# Nanobody side chains against a TusA-related sulfurtransferase

The site on the TusA-related sulfurtransferase of Clostridium gasigenes posed a problem of mixed chemistry. Leucines and isoleucines lay along its strands among acidic and basic residues, so a binder had to cover nonpolar surface while leaving the nearby charges with either water or a partner.

Target sequence: MILIDGRGLSCPQPVVLTKKGLVEDKKGIDILVDCNTAKQNIIRYCEGVGYKVTIESKDEDILLKIRK

Starting nanobody (VHH): QVQLVESGGGLVQAGGSLRLSCAASGLAFSDKATGWFRQAPGKEREFVAAIHRVGFTSYADSVKGRFTISRDNSKNTQYLQMNSLKPEDTAVYYCAAIDGGIWRRDDSSAYWGQGTQVTVSS

This is the structural model for those sequences.
Amino acid sequence: MILIDGRGLSCPQPVVLTKKGLVEDKKGIDILVDCNTAKQNIIRYCEGVGYKVTIESKDEDILLKIRK
Amino acid sequence: QVQLVESGGGLVQAGGSLRLSCAASGLAFSDKATGWFRQAPGKEREFVAAIHRVGFTSYADSVKGRFTISRDNSKNTQYLQMNSLKPEDTAVYYCAAIDGGIWRRDDSSAYWGQGTQVTVSS
């Protein structure tokens, strides 16, 4: 399991980190983001490659749990 | 200088419970992702549970419903409550903390404790 804090990053970086993390751990990763655009981009990528995404939100923070 | 010190390990019968503690000095848990990893003899260190910086929790599938991670920021201590223990839970359990970024089992940027032995007899 890889845990990624992707908050405060520019728009493409959270998706880049997600891709790299999933190469390293195929079973899944957790990634923390702080904007809706990053959330939606990660969901689109992950579902496109066969992962399920579970979302937890608290205030402006969003945790994406990415699993097969 | 940073120290993470685990305690609460020991020998327990299958079906029993243990509570691990990890107290930190030289860093504050409140602004970090913290958690527990374990390593059985001859196996790679594996993820057990984590609390993310903002309080979200994650668990390995093998321990969901049996283990509970918690954190007391006023005591700078995290806990792992382990219920319904099985022989396959036998391992050295390591406390870990990281200040953002990416967290892996052998990440040199993470802080690690020395480990506490948990042995579950059948």

All structures and binding effects here were computed, not measured, and may be mistaken. Numbering is sequential along each chain and follows no antibody scheme.

At the start, the binder's CDR2 loop lay across the target's Leu3, Leu32 and Leu63, while CDR3 made backbone hydrogen bonds to the strand carrying target Leu3 and Asp5.

## Position 54 in CDR2

The first candidate carried the swap Val54Asp, and the predicted verdict was destabilizing for binding. The valine had rested against target Leu32 and Asp61, with a backbone hydrogen bond to target Lys58. The aspartate version could not be placed reliably on the target, so its contacts were unknown. A carboxylate between a leucine and another acid was plausibly a poor match.

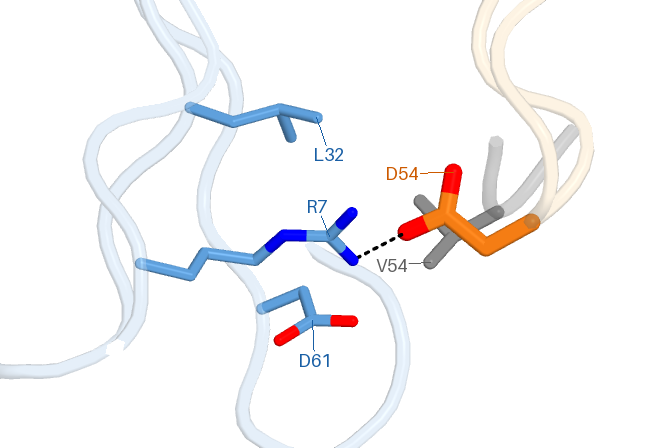
Val54Asp, with the old side chain in gray, the new one in orange, and target Arg7, Leu32 and Asp61 in blue. Only one of the repeated predictions is pictured each time, with dashes for its possible hydrogen bonds; only those that persist from model to model count as bonds in the text.

Following Val54Thr, predicted binding to the target was reduced, and again no dependable complex emerged. Threonine has nearly the shape of valine, with a hydroxyl replacing a methyl group, which suggested that even uncharged polarity was unwelcome in this setting. The starting design remained the current lead.

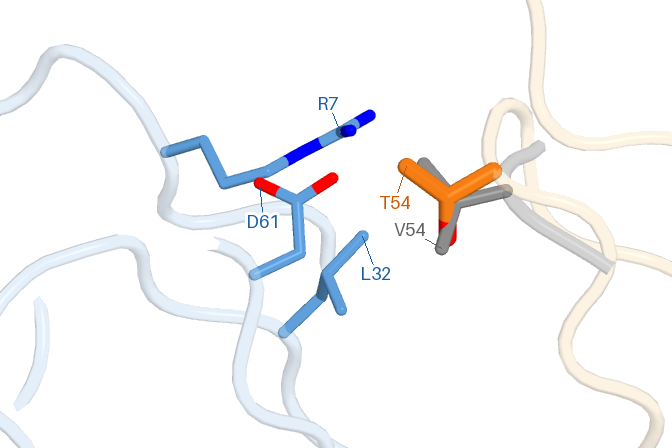
Val54Thr beside target Arg7, Leu32 and Asp61.

## Around the target's Leu3 strand

Ala33Phe with Gly101Ala on the binder sent computed binding up against the current lead. Ala33, in CDR1, had made no lasting contact, whereas the phenylalanine lay along target Leu3, Ile4 and Asp5. Position 101 in CDR3 kept its backbone hydrogen bond to target Asp5, and binder Arg53 now packed against that aspartate. The ring may have filled empty space, although the swaps were not tested separately. Both were carried forward.

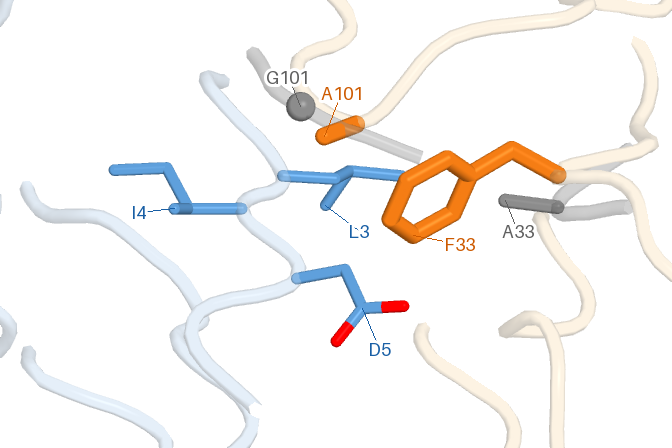
Ala33Phe and Gly101Ala with target Leu3, Ile4 and Asp5.

What His52Phe did was boost predicted binding by a wide margin. This CDR2 histidine had touched target Leu3, Asp30 and Leu63 and formed a hydrogen bond to the aspartate. Phenylalanine gave up Asp30 and sat among target Leu3, Leu32 and Leu63. Binder Phe47 and Ser58 also closed onto target Leu3, and binder Ala101 onto target Asp5.

A nonpolar ring apparently suited this leucine cluster well enough to outweigh other losses, including the packing of binder Val54 and a backbone hydrogen bond from binder Thr57 to target Lys65. This candidate became the current lead.

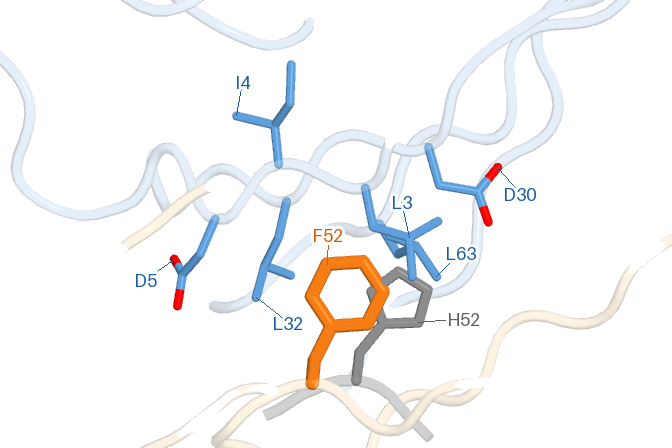
His52Phe among target Leu3, Asp30, Leu32 and Leu63.

In the mutant carrying Phe33Asp and Trp103Tyr, modelled binding was greatly diminished. Phe33 had covered target Leu3 through Asp5, and Trp103 in CDR3 had held target Leu3 by both backbone and side chain. No trustworthy arrangement was found for the new pair. Replacing a ring with an acid beside target Asp5 seemed a likely cost, but the tyrosine's share could not be separated.

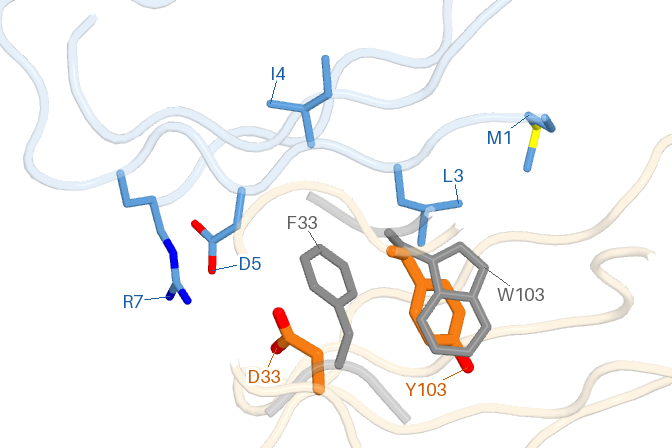
Phe33Asp and Trp103Tyr with target Met1, Leu3, Ile4, Asp5 and Arg7.

## CDR3 and the flanks of CDR2

The next candidate combined Ser58Phe and Arg104Ile, and the computed verdict was strongly destabilizing. Ser58 in CDR2 had formed a hydrogen bond to target Asp30, and Arg104 in CDR3 a salt bridge to Glu24 on a target helix. The new complex was too uncertain to read. Neither hydrocarbon side chain could offer an acid such a partnership, so either swap might have been responsible.

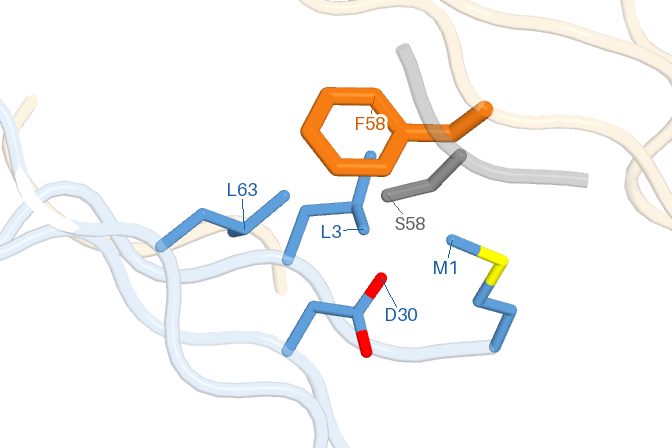
Ser58Phe near target Met1, Leu3, Asp30 and Leu63.

Following Ala101Ile and Trp103Leu, predicted binding was enhanced. Ile101 kept the alanine's packing and backbone hydrogen bond with target Asp5. Leu103 kept the backbone bond to target Leu3 but lacked the tryptophan's packing there. Backbone pairing needs no particular side chain, which may be why it survived both swaps.

Elsewhere, binder Phe52 reached target Asp5, the binder's framework Asp61 formed a salt bridge with target Arg67, and binder Arg53 no longer sat near the like charge of target Arg7. Binder Ser58 slipped off target Leu3. Better charge pairing may have helped, though neither swap could be credited alone. Both entered the current lead.

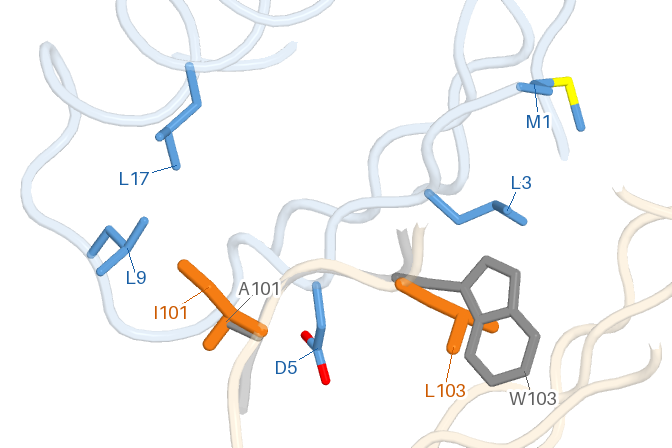
Ala101Ile and Trp103Leu with target Met1, Leu3, Asp5, Leu9 and Leu17.

With Ser58Gln and Arg104Ser on the binder, modelled binding was far down against the current lead. Gln58 preserved the hydrogen bond to target Asp30 and added contact with target Leu3 and Leu63. Ser104 touched target Ile2, but the salt bridge to target Glu24 was gone. Binder Phe52 also lost target Leu63, and binder Phe56 lost target Glu56 and Ser57. The missing charge pair, crowding of CDR2 by the longer glutamine, or both could have explained the drop.

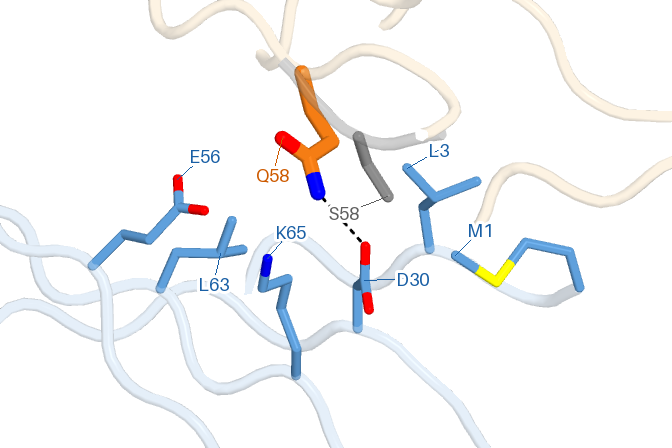
Ser58Gln with target Leu3, Asp30, Glu56 and Leu63.

What Gly55Gln and Leu103Ile did together was sharply reduce expected binding. Both new side chains found partners: Gln55 in CDR2 met target Lys58, where glycine had no stable contact, and Ile103 added packing against target Leu3 to its backbone bond. However, binder Phe47 and Phe52 came off target Leu3, binder Phe33 came off target Ile4, and binder Arg53 again approached target Arg7. The local gains seemed to come at the expense of the wider fit.

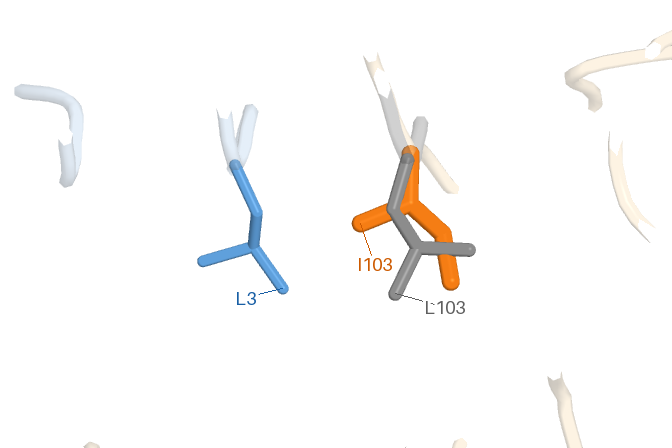
Leu103Ile beside target Leu3.

## CDR2 over the leucine cluster

In the Phe52Tyr mutant, predicted binding was enhanced. The tyrosine retained contact with target Asp5, Leu32 and Leu63 but left Leu3, which binder Leu103 now covered. Binder Ile101 lost its packing against target Asp5. A ring with a polar tip may have suited this border between leucines and acids, but no new hydrogen bond appeared, and the contacts did not clearly explain the gain. Tyr52 was carried forward.

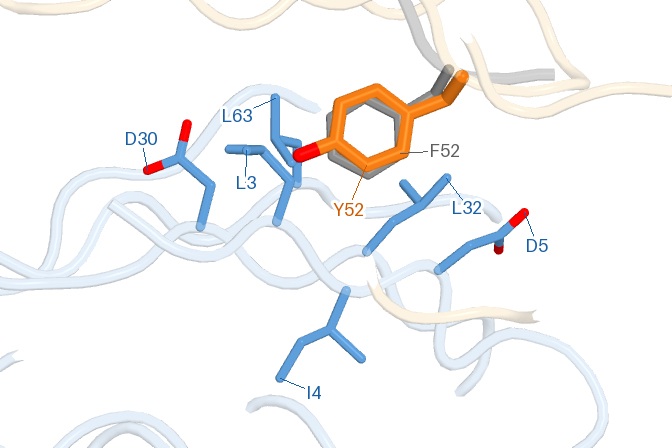
Phe52Tyr among target Leu3, Asp5, Asp30, Leu32 and Leu63.

For the candidate pairing Phe56Met with Ser58Lys, the predicted verdict was severely destabilizing. Phe56 had spanned target Leu32, Leu63, Asp61 and the stretch from Glu56 to Lys58, while Ser58 had touched target Leu3 and bonded to target Asp30. The variant settled into no convincing position. Lysine could in principle have paired with that aspartate, but it was long for a serine's place, and target Lys65 and Arg67 carried the same charge.

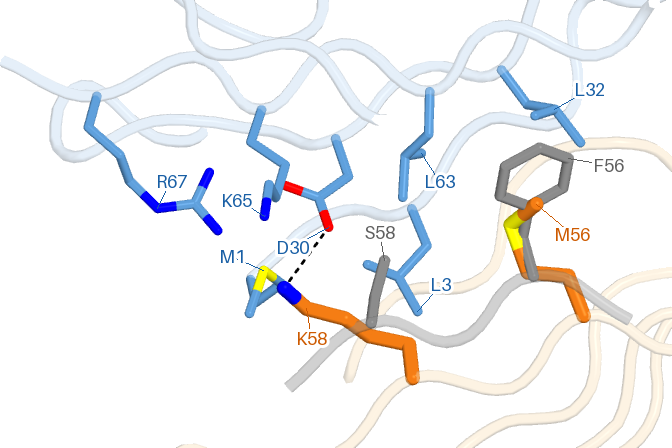
Phe56Met and Ser58Lys with target Leu3, Asp30, Leu32, Leu63, Lys65 and Arg67.

Following Phe56Met alone, computed binding was essentially unaltered, and the current lead kept its phenylalanine. Methionine held on to target Glu56, Ser57, Lys58 and Asp61 while giving up Leu32 and Leu63. A flexible nonpolar chain thus seemed an adequate substitute for the ring. This pointed to Ser58Lys, by itself or in combination, as the source of the preceding loss.

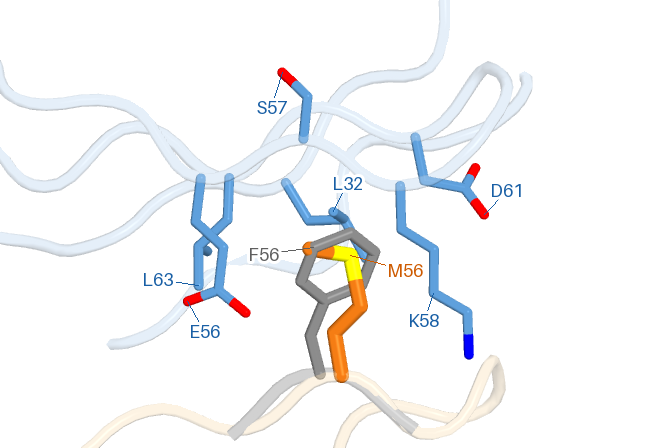
Phe56Met against target Leu32, Glu56, Ser57, Lys58, Asp61 and Leu63.

Ser58Val on the binder took predicted binding far below that of the current lead. Valine touched target Leu3 and Leu63 but had no hydroxyl for target Asp30. The salt bridge from binder Asp61 to target Arg67 also disappeared, as did the packing of binder Leu103 against target Leu3. New contacts from binder Tyr52 to target Leu3 and Ile4 did not compensate. This single swap suggested that a small polar partner for the aspartate was worth more here than extra nonpolar surface.

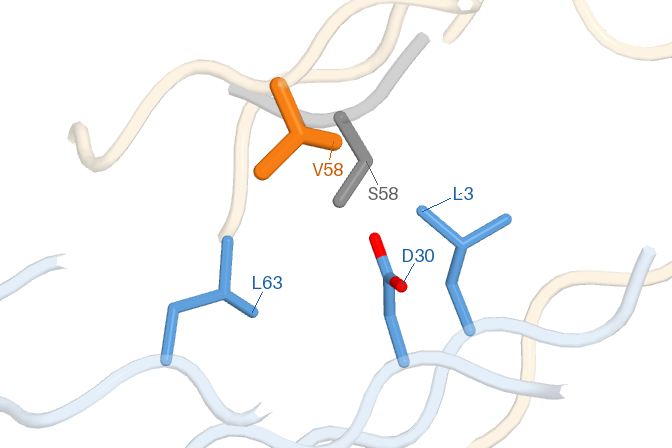
Ser58Val beside target Leu3, Asp30 and Leu63.

What Val54Phe and Phe56Leu did was reduce modelled binding. In the current lead, Val54 leaned on target Arg7, which the larger phenylalanine only grazed. Leu56 made just glancing contact with target Leu32 and Leu63 and missed the stretch from Glu56 to Lys58 that phenylalanine and methionine had both covered. Looser packing at either position probably outweighed a new salt bridge between binder Lys64 and target Glu56.

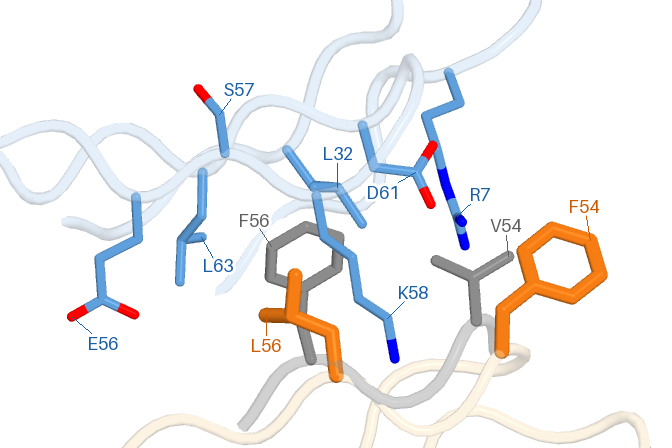
Val54Phe and Phe56Leu with target Arg7, Leu32, Glu56, Lys58 and Leu63.

## Beside target Asp5 and Leu3

In the Arg53Asn mutant, expected binding was greatly diminished. The CDR2 arginine had formed a salt bridge with target Asp5, whereas the shorter, neutral asparagine made a hydrogen bond to target Arg7. Binder Tyr52 gained a hydrogen bond to target Asp30 but left target Asp5 and Leu32, and binder Val54 lost target Arg7. The new hydrogen bonds apparently could not replace the charge pair and the packing around it.

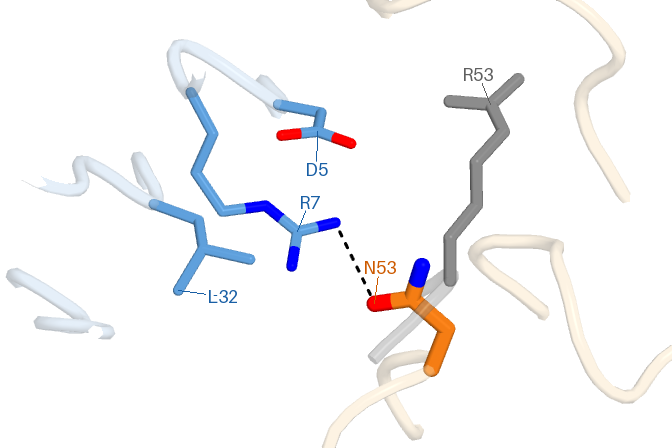
Arg53Asn with target Asp5, Arg7 and Leu32.

For the Leu103Phe candidate, the computed verdict was destabilizing. Both residues made the backbone hydrogen bond to target Leu3 and packed against it. Binder Tyr52 and Ile101 gained some contact, while binder Phe33 lost target Ile4. The bulkier ring may have shifted its neighbours, but these small changes offered no clear explanation.

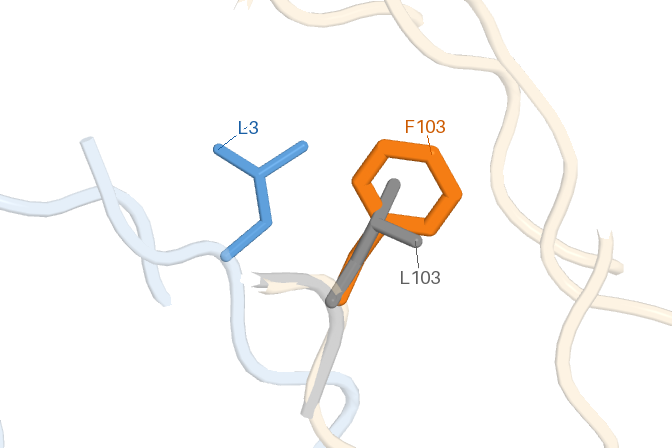
Leu103Phe beside target Leu3.

## The whole interface

The best design was the Phe52Tyr candidate, which differed from the start by Ala33Phe, His52Tyr, Gly101Ile and Trp103Leu. It was predicted to bind far better than the starting nanobody, and its interface was modelled with confidence.

Final sequence: QVQLVESGGGLVQAGGSLRLSCAASGLAFSDKFTGWFRQAPGKEREFVAAIYRVGFTSYADSVKGRFTISRDNSKNTQYLQMNSLKPEDTAVYYCAAIDGIILRRDDSSAYWGQGTQVTVSS

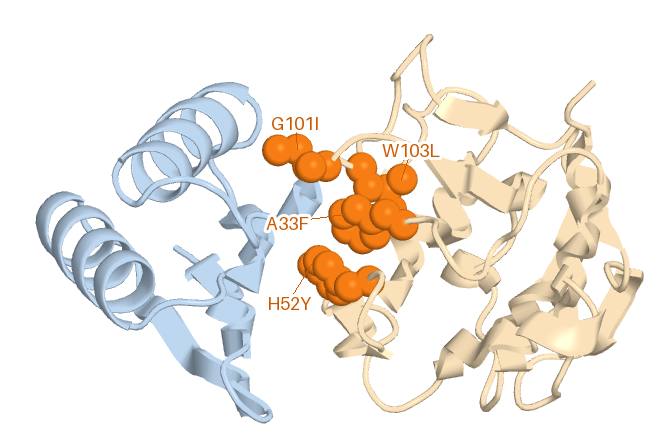
The final complex, with the target in pale blue, the binder in pale orange and the side chains that differ from the start as orange spheres.

The predictions favored a binder that covered the target's leucines while keeping partners for the surrounding acids. On the binder, that meant phenylalanine or preferably tyrosine at 52, phenylalanine or methionine at 56, and valine at 54. Binder Phe33 and framework Phe47 covered the target's Leu3 region, while Ile101 and Leu103 paired with that strand through their backbones and Ile102 rested on target Ile4. The gains involving 33, 101 and 103 came only from paired swaps. The favored polar links ran from binder Arg53 to target Asp5, from binder Ser58 to target Asp30 and, less certainly, from binder Arg104 to target Glu24.

The predictions argued against polar residues at binder position 54, phenylalanine in place of leucine at 103 and, on paired evidence, an acid at 33. Above all, they favored keeping the charge at 53 and the small hydroxyl side chain at 58, even when a replacement offered new contacts of its own.